A minibinder for a Myxococcales AgmX/PglI C-terminal domain-containing protein

The surface this binder covers consists mainly of a helix, bearing both acidic and hydrophobic side chains, and a neighbouring strand at the end of the target chain. The target is an AgmX/PglI C-terminal domain-containing protein from a Myxococcales bacterium, and the binder has 63 residues. Every structure and binding effect described here is computed, and none is measured.

Target sequence: MSWTARSLLPVLGLALTLAPACKKDSESAPPTDEAGDSGDDADDSAGGDDGSDADAEEPLTQAVFEEQVQGYMDDVVDCYSQASAENAELAGQIVVNFTIGADGSVESAVIDEGSSLNDETMNTCLQGKFSGWTFAKPASGESTVLIFPFNLAPA

Starting binder: SYEYYIDKDGNQRLRPYDYDGNEIAYAYLTRKGDYYFLYISYIDKDGERQRYLYKIPYDDLNQ

Co-folded model of the target and the binder:
Amino acid sequence: MSWTARSLLPVLGLALTLAPACKKDSESAPPTDEAGDSGDDADDSAGGDDGSDADAEEPLTQAVFEEQVQGYMDDVVDCYSQASAENAELAGQIVVNFTIGADGSVESAVIDEGSSLNDETMNTCLQGKFSGWTFAKPASGESTVLIFPFNLAPA
Amino acid sequence: SYEYYIDKDGNQRLRPYDYDGNEIAYAYLTRKGDYYFLYISYIDKDGERQRYLYKIPYDDLNQ
């Protein structure tokens, strides 16, 4: 298996061509993203930066759910980093069944039996992270189930 | 349509949206230790959302 790095290089190059040409930040930061420990607190409900006064009325849809999970992606990366240090060949699909309560809290987050990857370190870490997440409120006013399948692929 | 921004961590993000305003592709790249982690989400040719999280050793990005 050739390093998927060659397949990733074309993807990264394509993304860089689209993004850097459109945005010229005069940051002194290097071209490499510095993801370090910026001021984003895990304790906050930081998903709602600037839209807090308007989004209290936005219902939880699949699109909103997707966007909100993407805002929590550092938690998922932390878990993958920890688990892959113990199992370097960690790969496969994880299917998460979220039950989001009427208040937007995570009532449960279950790693579905349909997952092709079932690593204890990864699953335990993820469930700990998921319990602290907050989402928009379901439109029904009741708990709702949303499914999030994703794949882990070592490069 | 596309949405571009810098998040709170300084990561560059690009979110193309379809005609109805649904996000059709998303990419997030961050570094943890000696690895880069790349999350990609996109709608495949069959209309299904695909989501991948890659772990990339630093040396591979430098060739």

At the start, the binder's fifth strand runs along the target strand, while its third and fourth strands lie against the helix. Each round makes one or more substitutions in the current lead, the best binder so far, and is judged against it.

Problem 1. Is the N11D/R15I variant expected to keep, gain or lose binding to the target?

Solution. It is likely to keep it. Neither position, both on the binder's second strand, makes steady contact before or after. The binder shifts and its S41 loses a hydrogen bond to target E66, at no evident cost. The starting design remains the current lead.

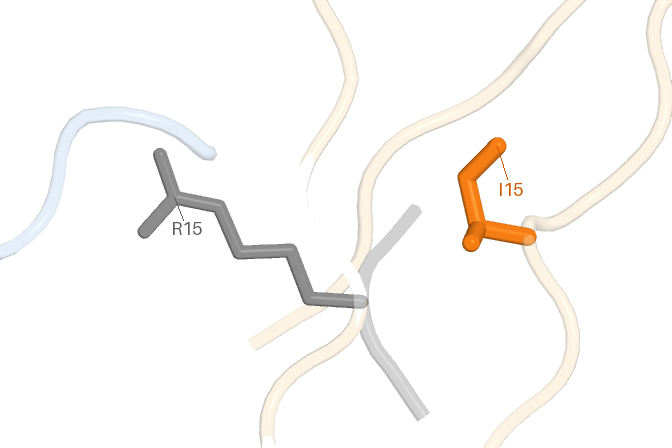
R15I, with the old side chain gray and the new one orange; target residues, blue in the close-ups, are too distant to appear here. Dashes in these pictures mark polar contacts in a single prediction; the text counts only contacts that most of the models share.

Problem 2. Would you expect I40F to help this binder engage the target?

Solution. No, predicted engagement seems unaffected. Neither side chain at this fourth-strand position touches the target steadily. As the pose shifts, binder R15 gains a hydrogen bond to target Q70, while other binder residues lose contacts with target E66, V77 and A155. The substitution is not kept.

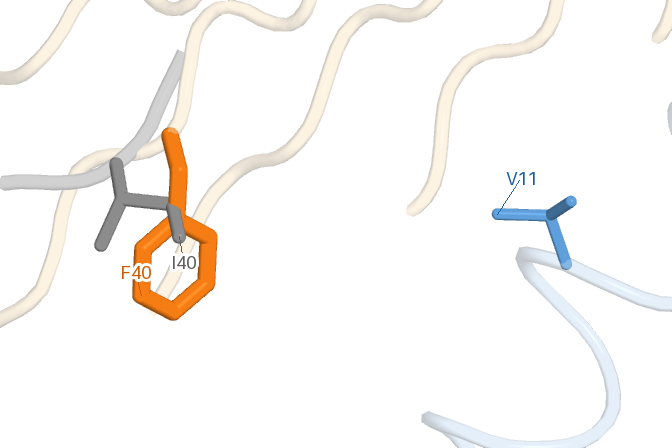
I40F, shown with target V11.

Problem 3. Does L53R compromise recognition of the target?

Solution. Yes, predicted recognition suffers severely. Binder L53, on the fifth strand, rests against target V77, Y80 and L152, and its backbone pairs with target N151 and A153. With arginine, the binder cannot be placed reliably. A charge is probably hard to bury in this hydrophobic patch between helix and strand, and leucine stays.

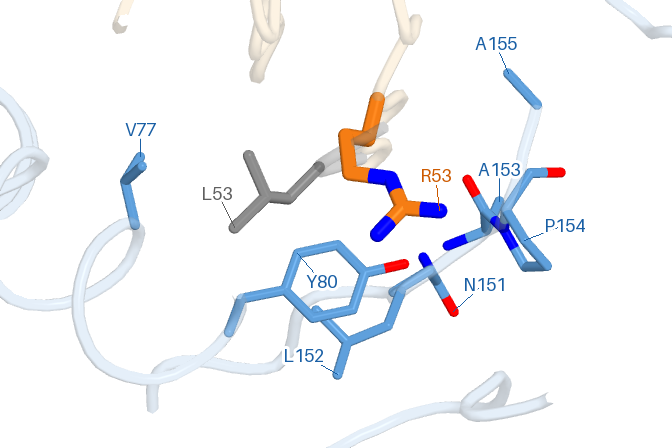
L53R laid onto the earlier pose, near target V77, Y80 and L152.

Problem 4. A colleague thinks the R51V variant binds more poorly than the current lead. Is that true?

Solution. Yes, it is predicted to bind far more poorly. Binder R51, also on the fifth strand, forms a salt bridge with target E66, lies against target F148, P149 and F150, and hydrogen-bonds to the target strand. The valine variant finds no dependable pose, plausibly because a short, neutral side chain cannot link helix and strand. Arginine stays.

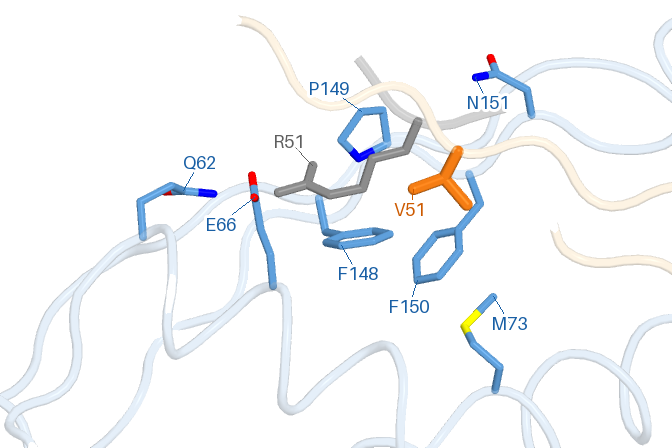
R51V among target E66, F148, P149 and F150.

Problem 5. Weaker or stronger: the binder with K32R?

Solution. Stronger, by prediction. On the binder's third strand, K32 touches target V77 and forms a salt bridge with target D78. Arginine keeps these, adding a salt bridge to target D74 and packing against target S81. Its broad guanidinium group seems suited to spanning acids a helical turn apart. K32R joins the current lead.

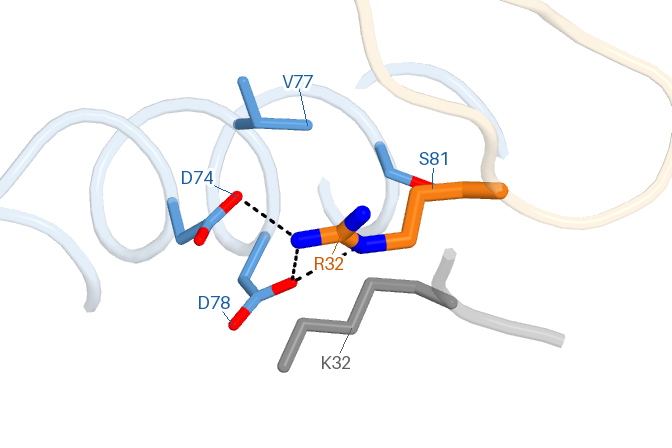
K32R beside target D74, V77, D78 and S81.

Problem 6. What does Y26A do to the interaction with the target?

Solution. It loosens the modelled interaction. Binder Y26, on the third strand, leans on target Q70, which alanine only grazes. The broad aromatic ring probably provides packing that a methyl group cannot, and tyrosine is retained.

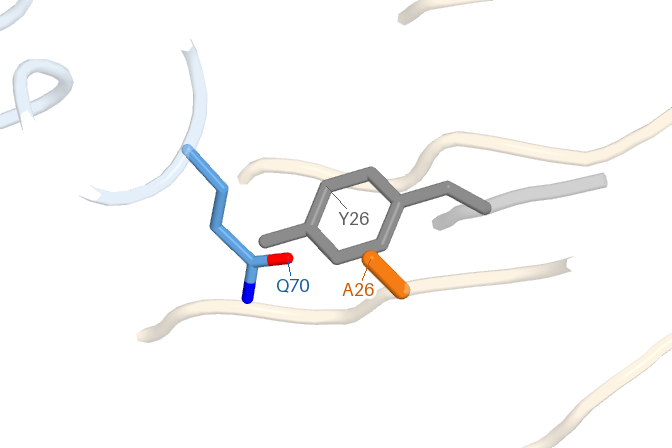
Y26A beside target Q70.

Problem 7. Should the K55R variant keep, gain or lose binding?

Solution. It is predicted to gain binding. Binder K55, on the fifth strand, packs against target Y80 and S84, hydrogen-bonds to that serine, and pairs its backbone with target A153 and A155. Arginine preserves all this and adds a hydrogen bond to the backbone of target A88, just beyond the helix. Its longer reach is the likely advantage, and K55R is carried forward.

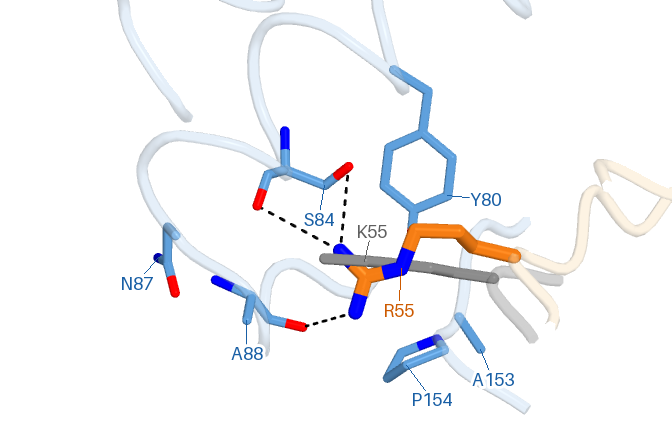
K55R with target Y80, S84, A88 and A153.

Problem 8. Would you expect R32Y to help the binder engage the target?

Solution. No, it is expected to hinder engagement. Tyrosine still meets target S81 but gives up the salt bridges to target D74 and D78 and the packing against target V77. This acidic stretch appears to prefer a positive charge to an aromatic ring. The current lead keeps R32.

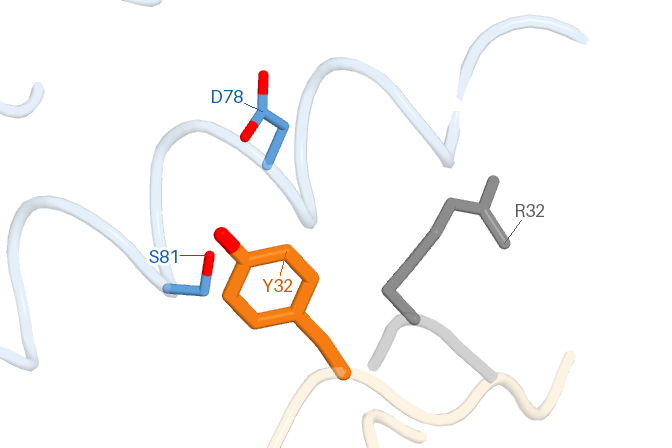
R32Y near target D78 and S81.

Problem 9. Is recognition of the target compromised by L53F?

Solution. Yes, heavily so in the prediction. Phenylalanine retains leucine's backbone pairing and its contacts with target V76, V77, Y80 and L152, and also reaches target M73 and F150. However, the binder adopts a different pose, suggesting that the ring is too bulky for the original fit. Touching more residues need not mean fitting better, and leucine stays.

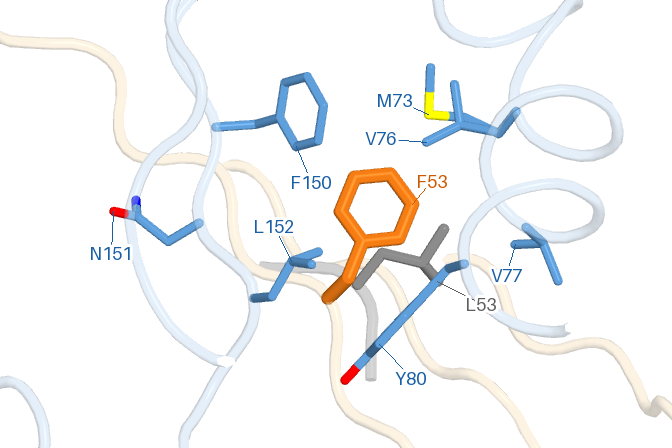
L53F among target M73, V76, V77, Y80, F150 and L152.

Problem 10. Is it true, as a colleague suspects, that the F37H variant binds more poorly than the current lead?

Solution. Yes, the prediction agrees. Binder F37, on the fourth strand, covers target V77, Y80 and S81. Histidine loses the contact with that serine, and the binder sits differently. A smaller, more polar ring probably suits this helix face less well. F37H is dropped.

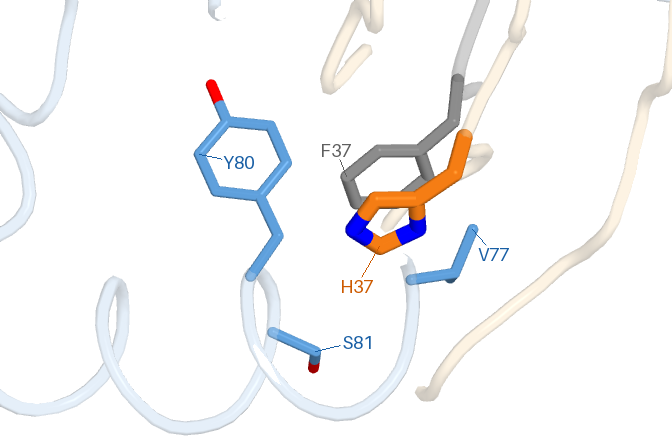
F37H against target V77, Y80 and S81.

Problem 11. Is the binder weaker or stronger with R51N?

Solution. Much weaker, as computed. Asparagine keeps the hydrogen bonds to target P149 and N151 and the contact with target F148, but loses the salt bridge to target E66 and the packing against target F150. Binder S41 also trades target E66 for Q70. Holding the strand is apparently not enough without arginine's charge and length, and R51 stays.

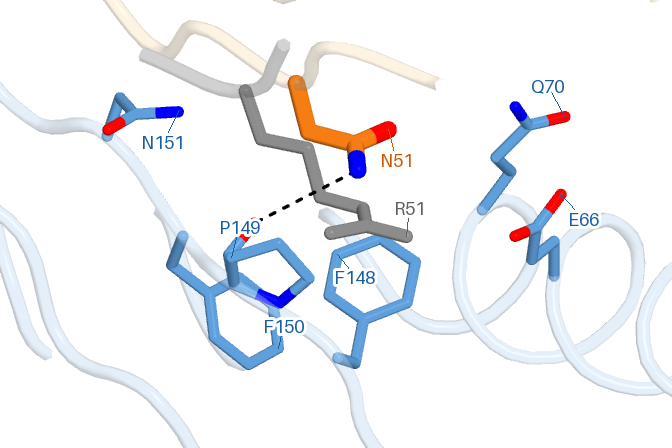
R51N with target E66, Q70, F148, P149, F150 and N151.

Problem 12. What does R51A do to the interaction?

Solution. It greatly loosens the predicted interaction. Alanine retains contacts with target F148 and N151 but loses those with target E66, P149 and F150. New hydrogen bonds from binder Y39 and S41 to target Q70 do not compensate. As with valine and asparagine, missing reach and charge are the likely cause, and the substitution is discarded.

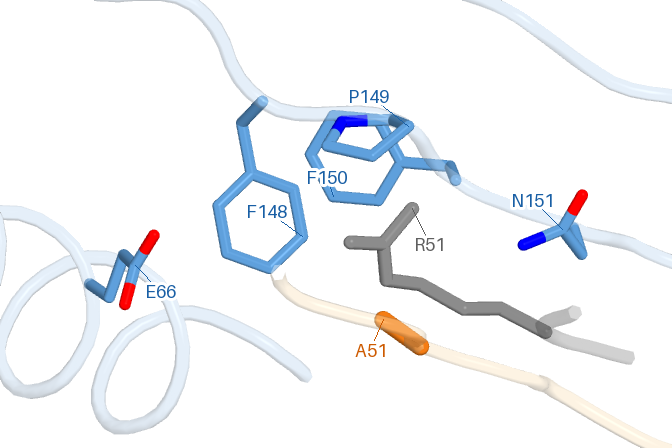
R51A with target E66, F148, P149, F150 and N151.

Problem 13. Is the P57K variant likely to keep, gain or lose binding?

Solution. It is predicted to lose some binding. Binder P57, late in the fifth strand, only brushes target A155, and lysine makes no lasting contact. The pose shifts and binder L53 parts from target V76. These small changes explain little, though proline may help set the strand's shape. It is retained.

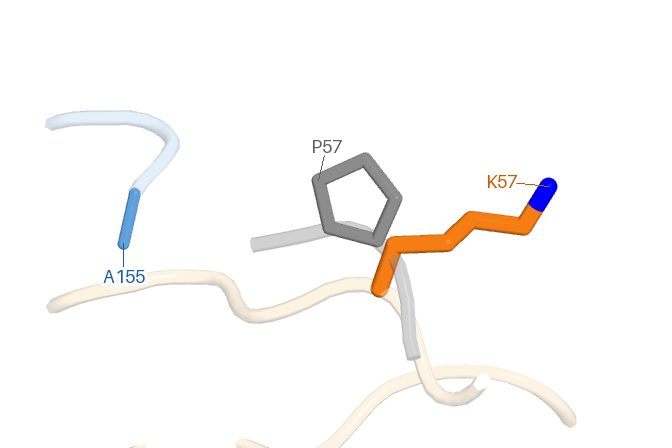
P57K near target A155.

Problem 14. Would you expect Y5E to help this binder engage the target?

Solution. Yes, it is predicted to help. Neither tyrosine nor glutamate at this first-strand position has a steady partner on the target. The binder takes a different pose, but direct contacts do not explain the gain. Y5E enters the current lead.

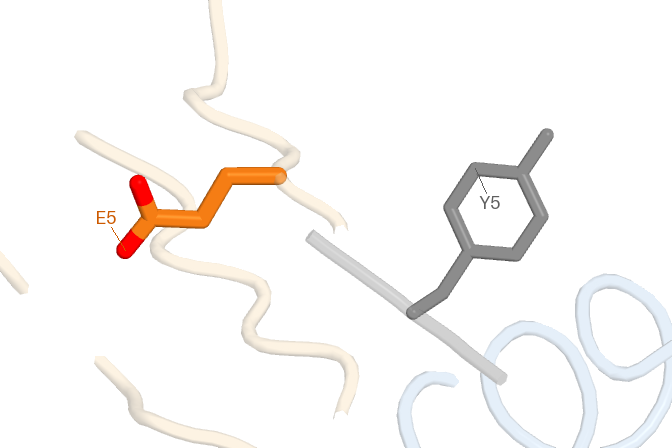
Y5E, with no target residue near enough to be drawn.

Problem 15. Does L14F/R55K compromise recognition of the target?

Solution. Yes, modelled recognition is compromised. Binder L14, on the second strand, touches target L16, whereas phenylalanine finds no steady partner. Lysine at binder position 55 loses arginine's contacts with target A88 and the backbone pairing with target A153. Binder Y4 and L29 also leave target L12 and V11, respectively. Round 7 suggests that R55K contributes, but this round cannot separate the two substitutions. Neither is kept.

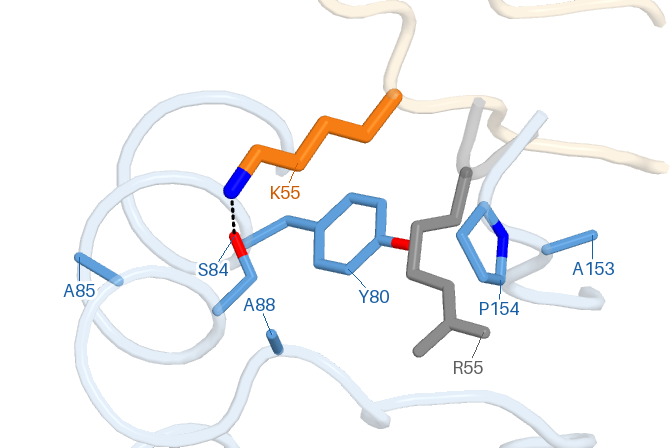
R55K with target Y80, S84, A88 and A153.

Problem 16. My colleague expects the Y26K variant to bind more poorly than the current lead. Do you agree?

Solution. Yes, computed binding is poorer. Like tyrosine, lysine contacts target Q70, and it adds packing against target E66 and a salt bridge to target E67. Binder R15 also pairs with target E67, while binder L14 loses target L16. The new salt bridges may be worth less than the ring's packing, which would fit the alanine result too. Y26 stays.

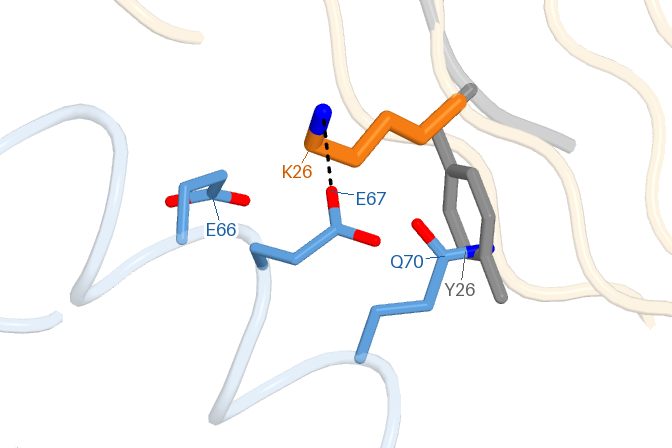
Y26K beside target E66, E67 and Q70.

Problem 17. Weaker or stronger: the binder with L53N?

Solution. Far weaker, by prediction. Leucine nestles against target V77, Y80 and L152, but the asparagine variant has no reliable pose. Asparagine is close to leucine in size, so polarity is the probable fault. Together with arginine and phenylalanine, it suggests a site selective for both hydrophobicity and shape. The current lead keeps L53.

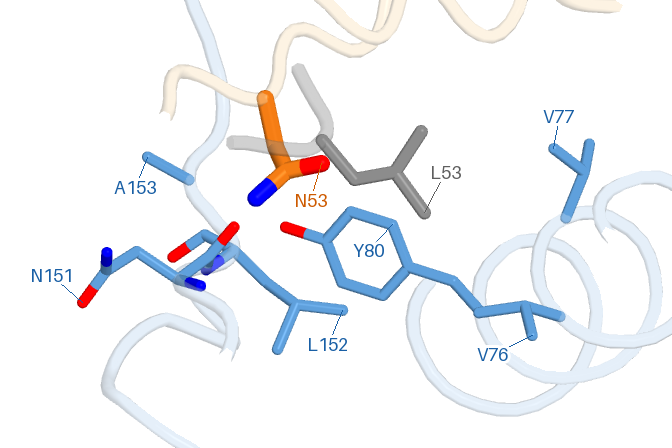
L53N laid onto the earlier pose, near target V76, V77, Y80 and L152.

Problem 18. What does Q12E/P16R do to the interaction with the target?

Solution. It tightens the predicted interaction. Both positions lie on the binder's second strand. Binder Q12 touches target L8, and glutamate adds packing and a hydrogen bond with target S7. Binder P16 only skims target L16, and arginine is similarly marginal against target L16 and P20. Elsewhere, binder E23 gains a hydrogen bond to target Q70 and binder R49 a salt bridge to target E66, while some packing against target L12 and L16 is lost. Neither substitution can be credited alone, and both are carried forward.

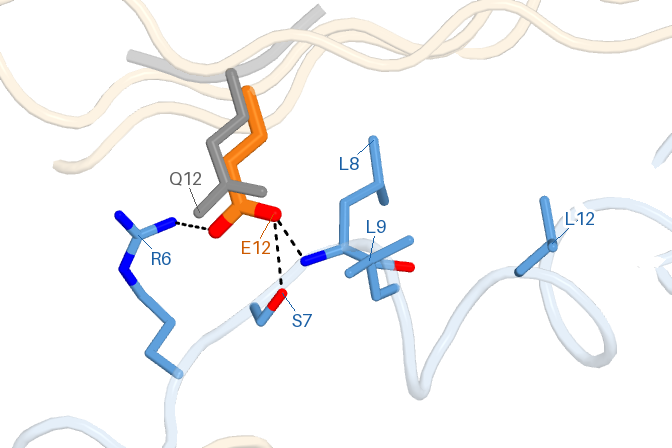
Q12E with target R6, S7, L8, L9 and L12.

Problem 19. Is the Y36N variant expected to keep, gain or lose binding?

Solution. It is expected to keep it. Neither residue at this fourth-strand position contacts the target steadily, which may be why the exchange matters little despite a shift in pose. The current lead is unchanged.

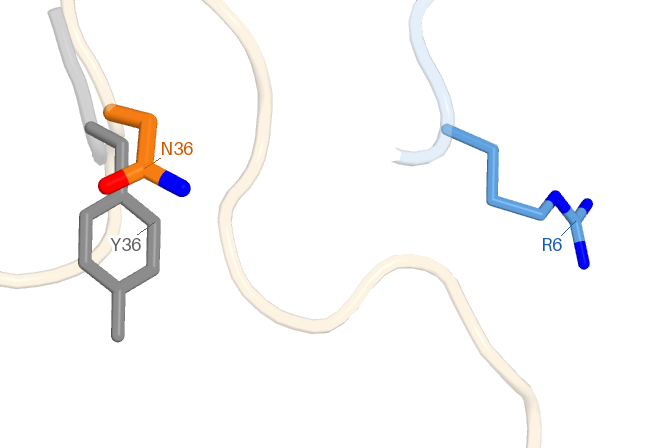
Y36N, shown with target R6.

The best design overall carries Y5E/Q12E/P16R/K32R/K55R. It is predicted to bind far better than the starting design, and its interface is modelled with confidence.

Final binder: SYEYEIDKDGNERLRRYDYDGNEIAYAYLTRRGDYYFLYISYIDKDGERQRYLYRIPYDDLNQ

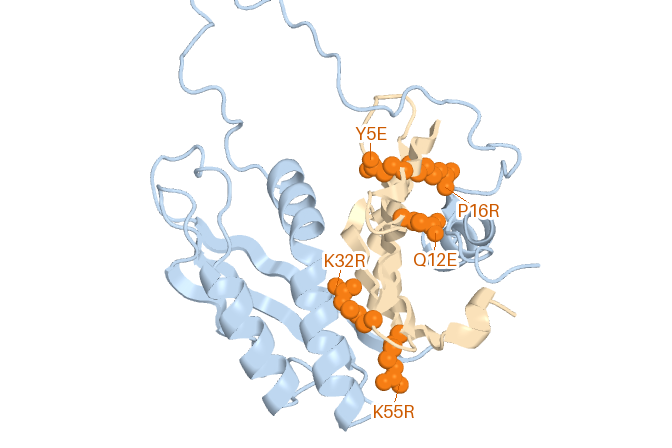
The whole final complex, with the target pale blue, the binder pale orange and the side chains that differ from the start as orange spheres.

The predictions favor a binder whose fifth strand pairs with the target backbone at N151, A153 and A155. Binder positions 51 and 53 are the most sensitive of those tested. Position 51 favors arginine, which reaches target E66 while lying against target F148 and F150. Position 53 favors leucine, fitted against target V77, Y80 and L152.

Along the helix, arginine does better than lysine at binder position 32, where it spans target D74 and D78, and at position 55, where it reaches the backbone of target A88. Aromatic packing is favored from binder Y26 against target Q70 and from binder F37 against target V77, Y80 and S81. Y5E and the Q12E/P16R pair also help, for less certain reasons.

The predictions argue against short, neutral side chains at binder position 51, and against charged, polar or bulkier ones at 53. They also discourage removing the charge at 32, giving up the ring at 26, using a more polar ring at 37, or exchanging proline for lysine at 57.